Nanobody changes against a Lysobacter Hpt domain protein

The target is an Hpt domain protein from Lysobacter, and the sequence used may be just one domain of it. The site is a helical surface where aromatic and aliphatic side chains lie among charged ones, many of them basic.

Target sequence: MTIHFPELAKLLENDQNKLQRVVWEFYRSSIKDLRRLEQAAAANEWQSVQRLAQRIQIGCLQLGEHDAANAAAGLAHSSAEFFADAYRQSLPQIVQTLDRAEEFVARGIAERNLPPDSAGVDITRH

Starting binder, a 126-residue nanobody (VHH): EVQLVESGGGLVQPGGSLRLSCAASGRTDSLEIMAWFRQAPGQEREFVAGIFLGLRLTLYADSVRGRFTNSRDNSKNTLYLQMNSLRAEDTAVYYCAAQKELDLDNPTSPSSFDYWGQGTLVTVSS

Predicted complex (target, then binder):
Amino acid sequence: MTIHFPELAKLLENDQNKLQRVVWEFYRSSIKDLRRLEQAAAANEWQSVQRLAQRIQIGCLQLGEHDAANAAAGLAHSSAEFFADAYRQSLPQIVQTLDRAEEFVARGIAERNLPPDSAGVDITRH
Amino acid sequence: EVQLVESGGGLVQPGGSLRLSCAASGRTDSLEIMAWFRQAPGQEREFVAGIFLGLRLTLYADSVRGRFTNSRDNSKNTLYLQMNSLRAEDTAVYYCAAQKELDLDNPTSPSSFDYWGQGTLVTVSS
Repeated sequence: MTIHFPELAKLLENDQNKLQRVVWEFYRSSIKDLRRLEQAAAANEWQSVQRLAQRIQIGCLQLGEHDAANAAAGLAHSSAEFFADAYRQSLPQIVQTLDRAEEFVARGIAERNLPPDSAGVDITRH
Repeated sequence: EVQLVESGGGLVQPGGSLRLSCAASGRTDSLEIMAWFRQAPGQEREFVAGIFLGLRLTLYADSVRGRFTNSRDNSKNTLYLQMNSLRAEDTAVYYCAAQKELDLDNPTSPSSFDYWGQGTLVTVSS
């Protein structure tokens, strides 16, 4: 079963190259933003936490990943008092979307680099 | 900005094994692929194996799949190539290479790699 992003795929008219590129840019950007968000929270920079969470939220919405977008929205409204709980509640849904994005991009790369007659995709996952 | 230094080449009999190392230094946190290429006399450089540093993906050329293992240590500063069941056609100069920004369309093309080591010679002969 192929992991896909049906709303985004429809928007891009099923152009698999564009879909791969958009999902890759989302994944790369969101991983960096999540790390920066954690650093900002540790430094009590709550305006930065809000801004980074909103960027992740927008990316999730563009992919049609609504549960992850709602989770990111929850982080965007957090504060020093509530961040730990909000992060604990929100992180699993965001990570789930990030894992799906990573797998989608990795599989697409592997498929382009395997012989046409291969029975399967040789993906070494950690 | 990034320096790559290969080691571990040498002379080995058919069926033998060697382990190549690539030490990376400089601004290595910006790299998105580290890979091994090889070049035999009279041949073009060819992709051997690559690890995608933002994705949990390792690719192998068909000619080495099942015999070579590409890995990276926990520090992310050293790339290894374990070469088993070596054959005469594996004789080549092996190069470590790195891409700063993943070329999603041509991830294994030599032209997509920004940094190159000086190479280490592997000779498989009786």

Every structure and binding verdict here is a prediction from a modelled interface, not a measurement. Numbering is sequential along each chain and follows no antibody scheme.

At the start, the binder's CDR2 lays F52, L55 and L57 over a patch that includes target W24, Y27, V105, A106 and I109. From CDR3, L102 meets target W24, and L104 meets target Q20, R21 and I109. Salt bridges surround these contacts: binder E32 with target R28, binder R56 with target D99 and E102, and binder D105 with target R21. Each design is built on and compared with the best one so far, which I call the parent.

1. The predicted verdict on G54E, in CDR2, is affinity-enhancing. The glycine offers only a backbone hydrogen bond to target Y27. Glutamate keeps that bond and adds a salt bridge to target R35, so the gain probably comes from putting an acid within reach of that arginine. This design becomes the parent.

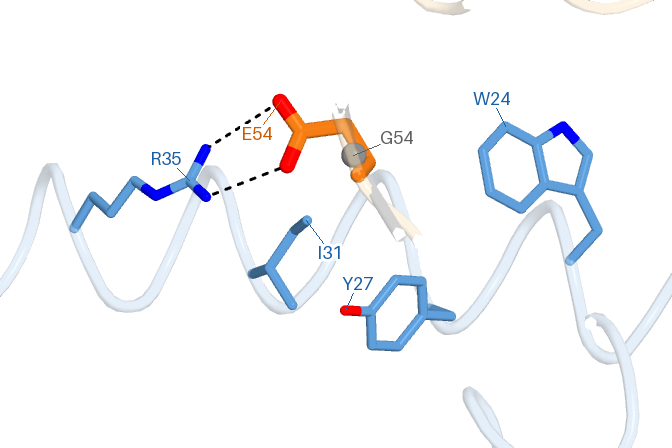
G54E, with the old residue in gray, the new side chain in orange, and target W24, Y27, I31 and R35 in blue. The close-ups each come from a single predicted structure, whose polar contacts are dashed; the text follows the consensus of the predictions, so the two can differ.

2. Introduced into CDR1, S30D and E32D leave the predicted affinity about the same. S30 has no stable partner, whereas D30 makes a backbone hydrogen bond to target R28 and a salt bridge to target K32. The shorter acid at 32 still rests against target W24 and pairs with R28. Binder L59 loses target N113, and the new contacts bring no net benefit, so the parent stays.

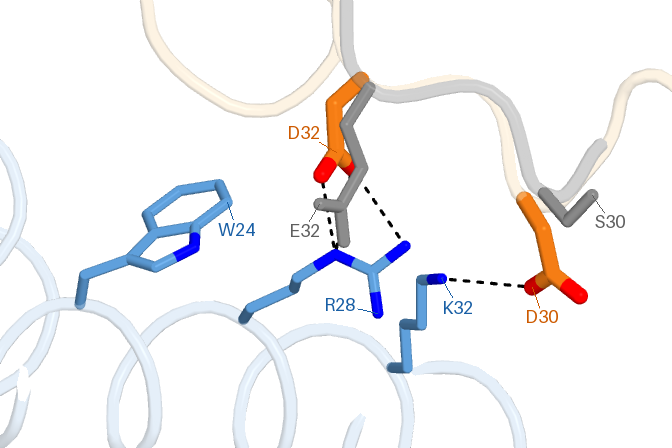
E32D and S30D beside target W24, R28 and K32.

3. With L59G, in CDR2, the modelled interface is likely far worse than the parent's. Leucine leans on target N113, while glycine only grazes target D122 and I123, and the binder shifts. Some contacts appear, including framework F47 with target V121, but binder F52 leaves target I109, E54 loses its bond to target Y27, and L55 leaves target E102. In this parent, the leucine seems to help keep CDR2 seated. The change is dropped.

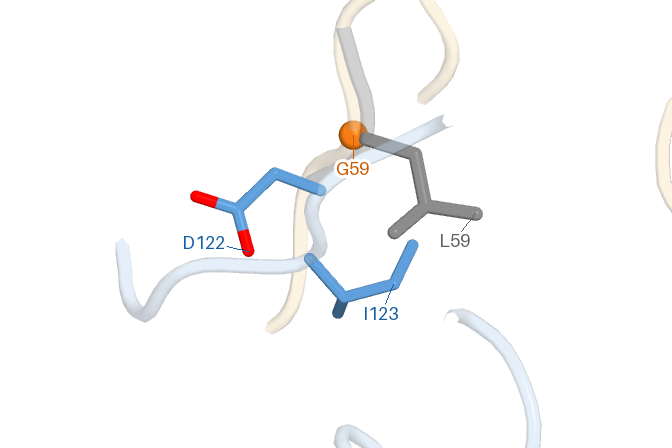
L59G near target D122 and I123, with the old binder laid onto the new pose.

4. Next come L55F in CDR2 and L104S in CDR3, and the predicted call is greatly reduced binding. In the parent, L55 nestles among target W24, Y27, E102 and V105, and L104 covers target Q20, R21, W24 and I109. The variant cannot be placed reliably. A rigid ring may crowd the first site and a small polar serine may underfill the second, but the effects cannot be separated. Neither is kept.

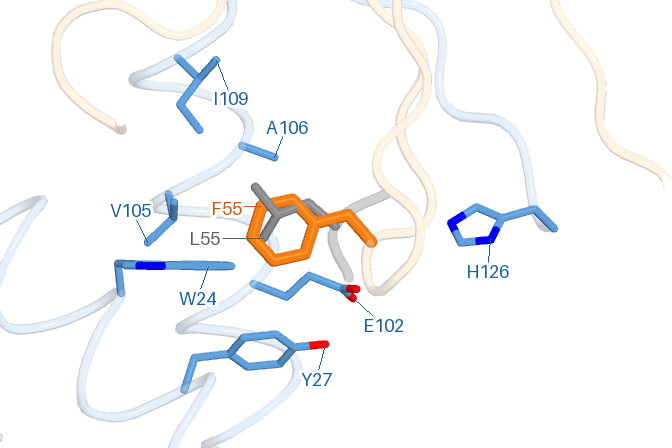
L55F among target W24, Y27, E102, V105, A106, I109 and H126.

5. Following E54L and L57G, both in CDR2, the complex shows impaired binding in the model. L54 keeps the backbone bond to target Y27 and lies against W24 and R28, but cannot pair with R35. G57 gives up the leucine's cover of target A106 and I109, and the binder moves. Losing either the charge pair or the nonpolar cover could account for this, and the parent stands.

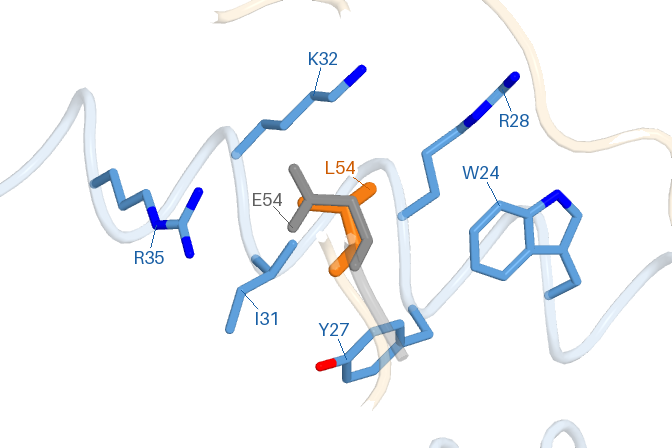
E54L with target W24, Y27, R28, I31, K32 and R35.

6. On its own, S30D is predicted to be affinity-neutral. Neither serine nor aspartate holds a lasting contact from this CDR1 position, so the salt bridge to target K32 seen in design 2 does not recur. That pairing looks incidental, and the change is not carried forward.

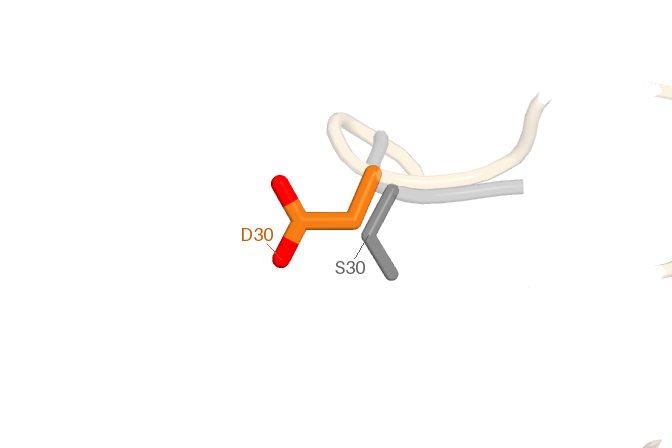
S30D, with no target residue close enough to draw.

7. Put into the binder together, E54D in CDR2 and T108N in CDR3 severely compromise the predicted affinity. D54 retains the backbone bond to target Y27 but loses the salt bridge to R35, presumably because it is one methylene shorter. Position 108 only brushes target N113 before and after. The lost bridge is the visible suspect, though it may not explain so large a drop, and neither change is isolated. Both are discarded.

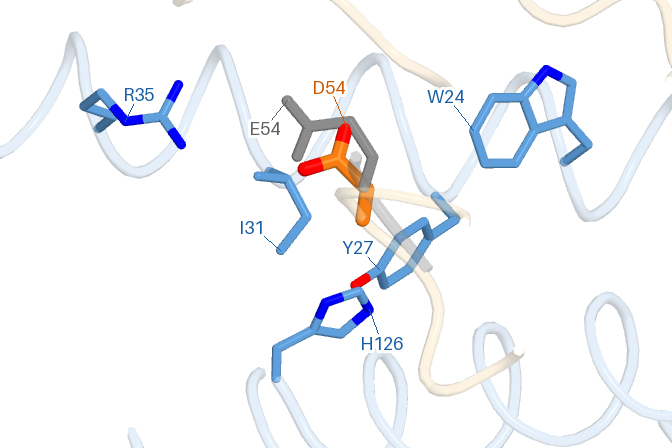
E54D with target W24, Y27, I31, R35 and H126.

8. For E32L in CDR1 with F52Q in CDR2, the computed interface is likely much poorer than the parent's. The pair removes the acid that bridges to target R28 and replaces the ring lying on target I109 with a polar amide. No dependable binding arrangement emerges, so there are no new contacts to read. Either loss could matter, and the parent is retained.

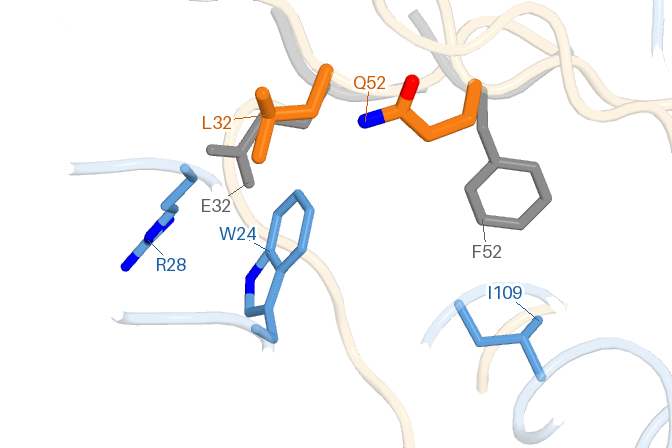
E32L and F52Q laid onto the earlier design's pose, near target W24, R28 and I109.

9. Looking at T58K, in CDR2, the prediction is essentially no effect on binding. Threonine just skims target T124, and the longer lysine settles against it. The new positive charge finds no salt bridge, which may be why the closer contact earns nothing. T58 stays.

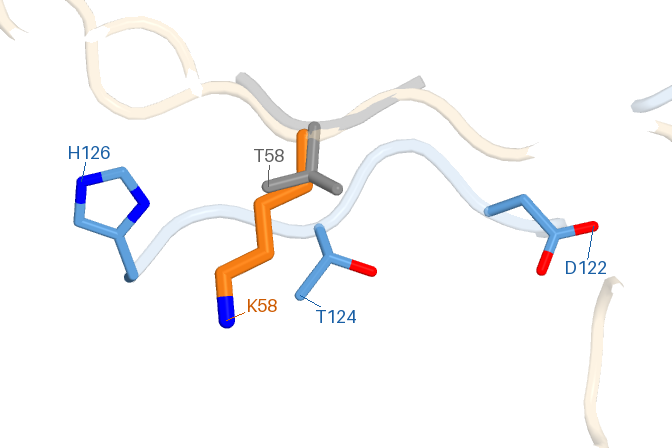
T58K beside target D122, T124 and H126.

10. After R56I in CDR2 and P107S in CDR3, predicted binding is badly impaired. The parent's R56 pairs with target D99 and E102, despite sitting near the like charge of target R125, while P107 lightly touches target I109 and N113. The variant has no trustworthy placement. Isoleucine cannot replace those salt bridges, and losing proline may loosen CDR3, but both explanations are inferences. The pair is dropped.

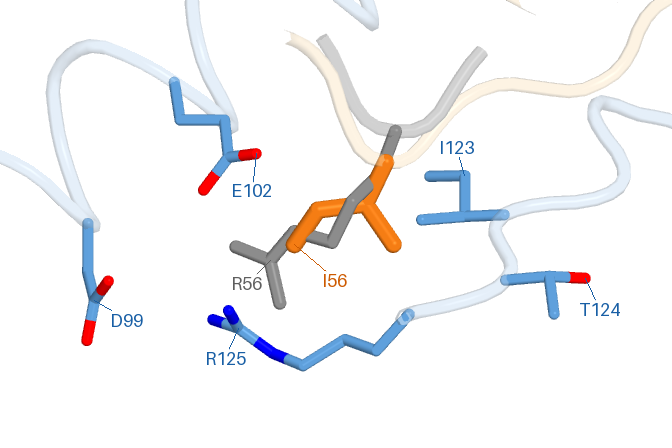
R56I with target D99, E102, I123, T124 and R125.

11. Taken alone, E32L is predicted to be strongly affinity-reducing. Leucine still contacts target W24 and lies along R28, but the salt bridge to that arginine is gone. Elsewhere, binder D105 gains a bridge to target R112, and P107 replaces L59 against target N113, without rescuing the design. Since aspartate is tolerated in design 2, position 32 appears to need negative charge more than a particular length. The parent keeps its acid.

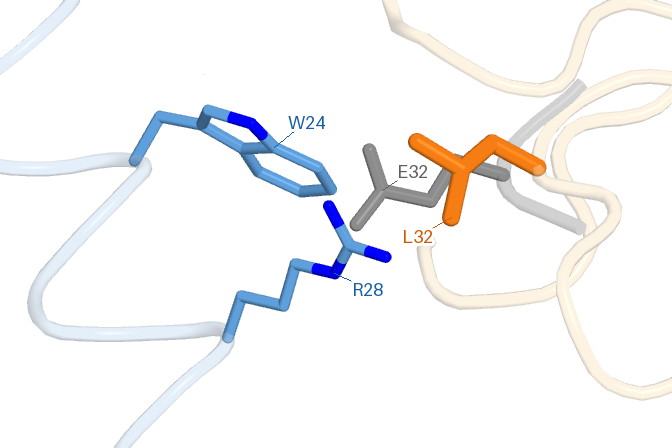
E32L against target W24 and R28.

12. Introduced into CDR2, L57T and L59A give a far weaker predicted affinity. The parent's L57 covers target A106 and I109, and its L59 rests on target N113. With both side chains trimmed, the model finds no convincing way to seat the binder. Lost nonpolar surface is a plausible cause, though the share of each change is unknown. Neither goes forward.

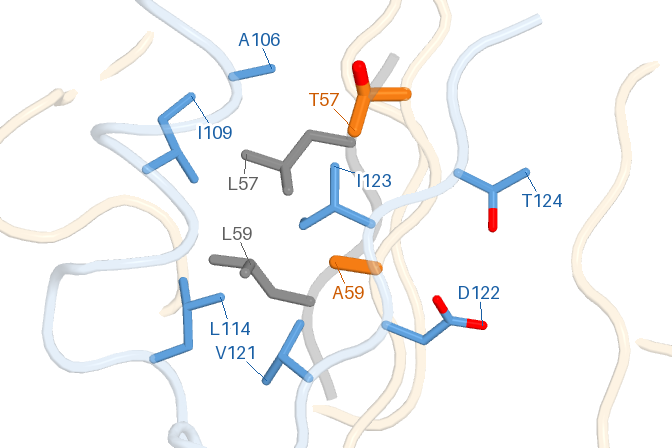
L57T and L59A with target A106, I109, L114 and V121 through T124.

13. With E101Y and T108V, both in CDR3, the modelled interface is likely on a par with the parent's. Old and new side chains alike make only glancing contact, 101 with target R28 and 108 with target N113. Binder P107 takes over from L59 against N113. Both changed positions seem too peripheral for these substitutions to help, and the parent stays.

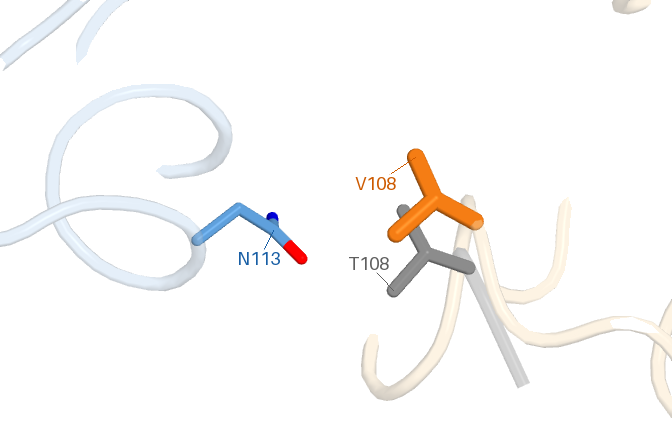
T108V next to target N113.

14. Turning to L55R in CDR2 and L102P in CDR3, the predicted call is a large loss of binding. Both leucines contact target W24 in the parent, and the variant cannot be positioned with any certainty. Arginine would bring charge into a largely nonpolar site, even with target E102 nearby, while proline would shorten the side chain and constrain the loop. Either could be responsible, and both are rejected.

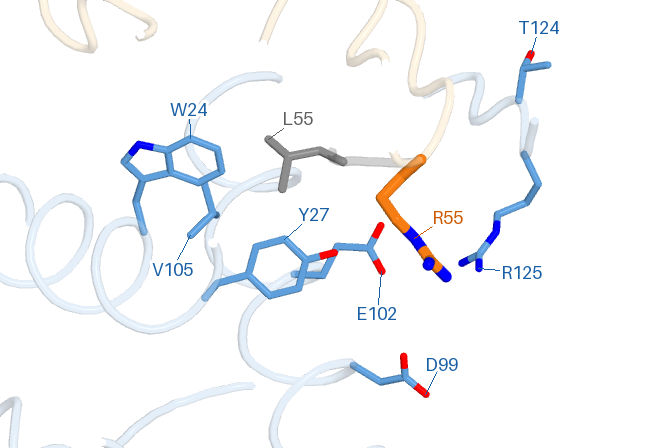
L55R laid onto the earlier design's pose, with target W24, Y27, D99, E102, V105, T124 and R125.

15. Following L102Y and P107F in CDR3, the modelled complex binds much more weakly. Locally things look attractive: Y102 hydrogen-bonds to target W24 and R28, where leucine simply lay against W24, and F107 turns faint contacts with target I109 and N113 into close ones. But the binder shifts, E54 loses its bond to target Y27, and L55 leaves target E102 and V105. The rings may win their contacts at the expense of CDR2. They are not kept.

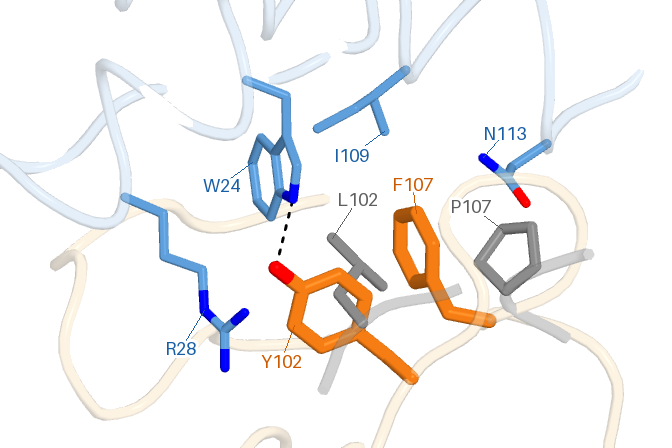
L102Y and P107F with target W24, R28, I109 and N113.

16. The prediction for F52Y with L55M, both in CDR2, is sharply affinity-reducing. Y52 still meets target I109, and M55 keeps target W24, E102 and V105 but loses Y27. Binder L59 and D62 also let go of target N113 and P115, respectively. These modest differences do not fully explain the size of the drop, though the patch may be sensitive to an added hydroxyl or to losing leucine's branched shape. The parent stands.

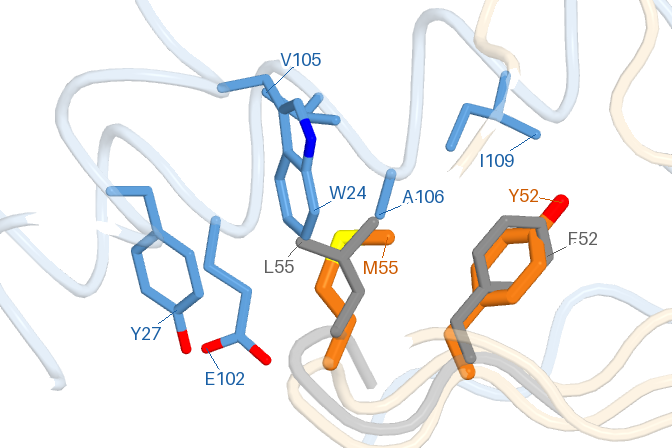
L55M and F52Y among target W24, Y27, E102, V105, A106 and I109.

17. Introduced together, E32D in CDR1 and D105Y in CDR3 improve the predicted affinity. D32 preserves the salt bridge to target R28 and sits against both W24 and R28. Y105 trades the aspartate's bridge to target R21 for a hydrogen bond to the backbone of target N17 and contact with N17 and R112. Binder T58 also gains a hydrogen bond to target H126. Designs 2 and 6 suggest that E32D does little, which points toward the tyrosine without isolating it. Both changes join G54E in the new parent.

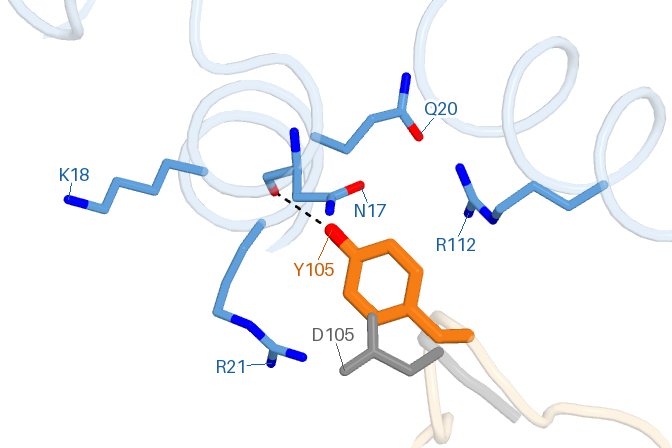
D105Y with target N17, K18, Q20, R21 and R112.

18. For L59G in CDR2 with K100E in CDR3, the computed interface is likely better than the parent's. G59 again gives up target N113 and only skims D122 and I123. K100 has no regular partner, whereas E100 makes a backbone hydrogen bond to target R28, and its reversed charge may suit this basic surface. Binder D29 gains a backbone bond to target K32, F47 meets target V121, and F52 adds target I123, while I51 loses its contact and T58 its hydrogen bond with target H126. Unlike in design 3, CDR2 keeps its hold on target Y27, E102 and I109. The effect of glycine therefore seems to depend on context, whether K100E, the inherited changes or both. The pair is kept.

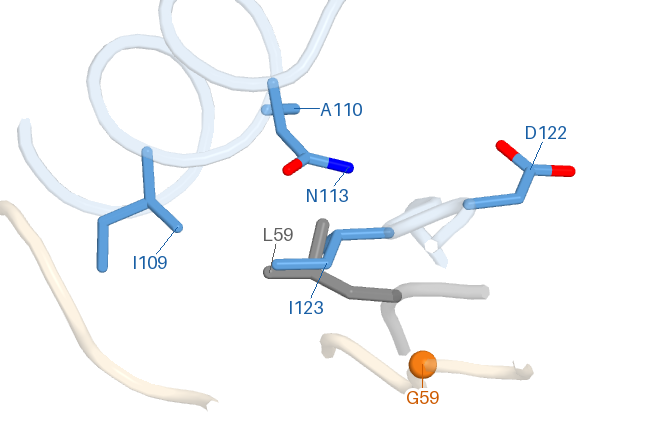
L59G with target I109, A110, N113, D122 and I123.

The best design overall is design 18, which carries E32D, G54E, L59G, K100E and D105Y. It is predicted to bind far better than the start, and its interface is modelled with confidence.

Final sequence: EVQLVESGGGLVQPGGSLRLSCAASGRTDSLDIMAWFRQAPGQEREFVAGIFLELRLTGYADSVRGRFTNSRDNSKNTLYLQMNSLRAEDTAVYYCAAQEELDLYNPTSPSSFDYWGQGTLVTVSS

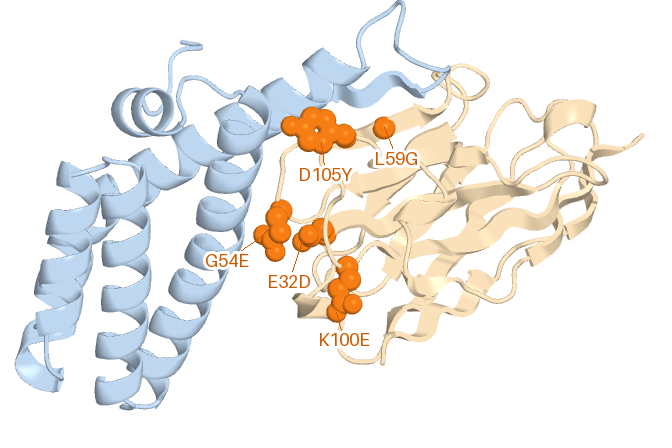
The whole final complex, with the target in pale blue, the binder in pale orange and the side chains that differ from the start as orange spheres.

So what does this target want? The predictions favor a nonpolar center, with binder F52 and leucines at 55, 57, 102 and 104 covering the surface around target W24, Y27, V105 and I109. Every design that alters one of these fares worse, although each carries two changes, so the evidence is firmer for the group than for any member.

Around that center, they favor an acid of either length at binder 32 for target R28, and glutamate at 54 to reach target R35. The best design also keeps R56 against target E102, places Y105 against target N17 and R112, and has E100 by target R28. Its T58, Y60 and D62 pair backbone to backbone with target T124, D122 and G120, respectively, along a strand near the C terminus, and framework R65 bridges to target D122.

The predictions argue against removing the charge at binder 32, replacing the glutamate at 54, or putting small, polar, charged or bulkier residues into the nonpolar center. Glycine at 59 is favored only in the final combination, and changes at 30, 58, 101 and 108 show no benefit. Extra contacts appear worth having only while CDR2 stays seated on the helices.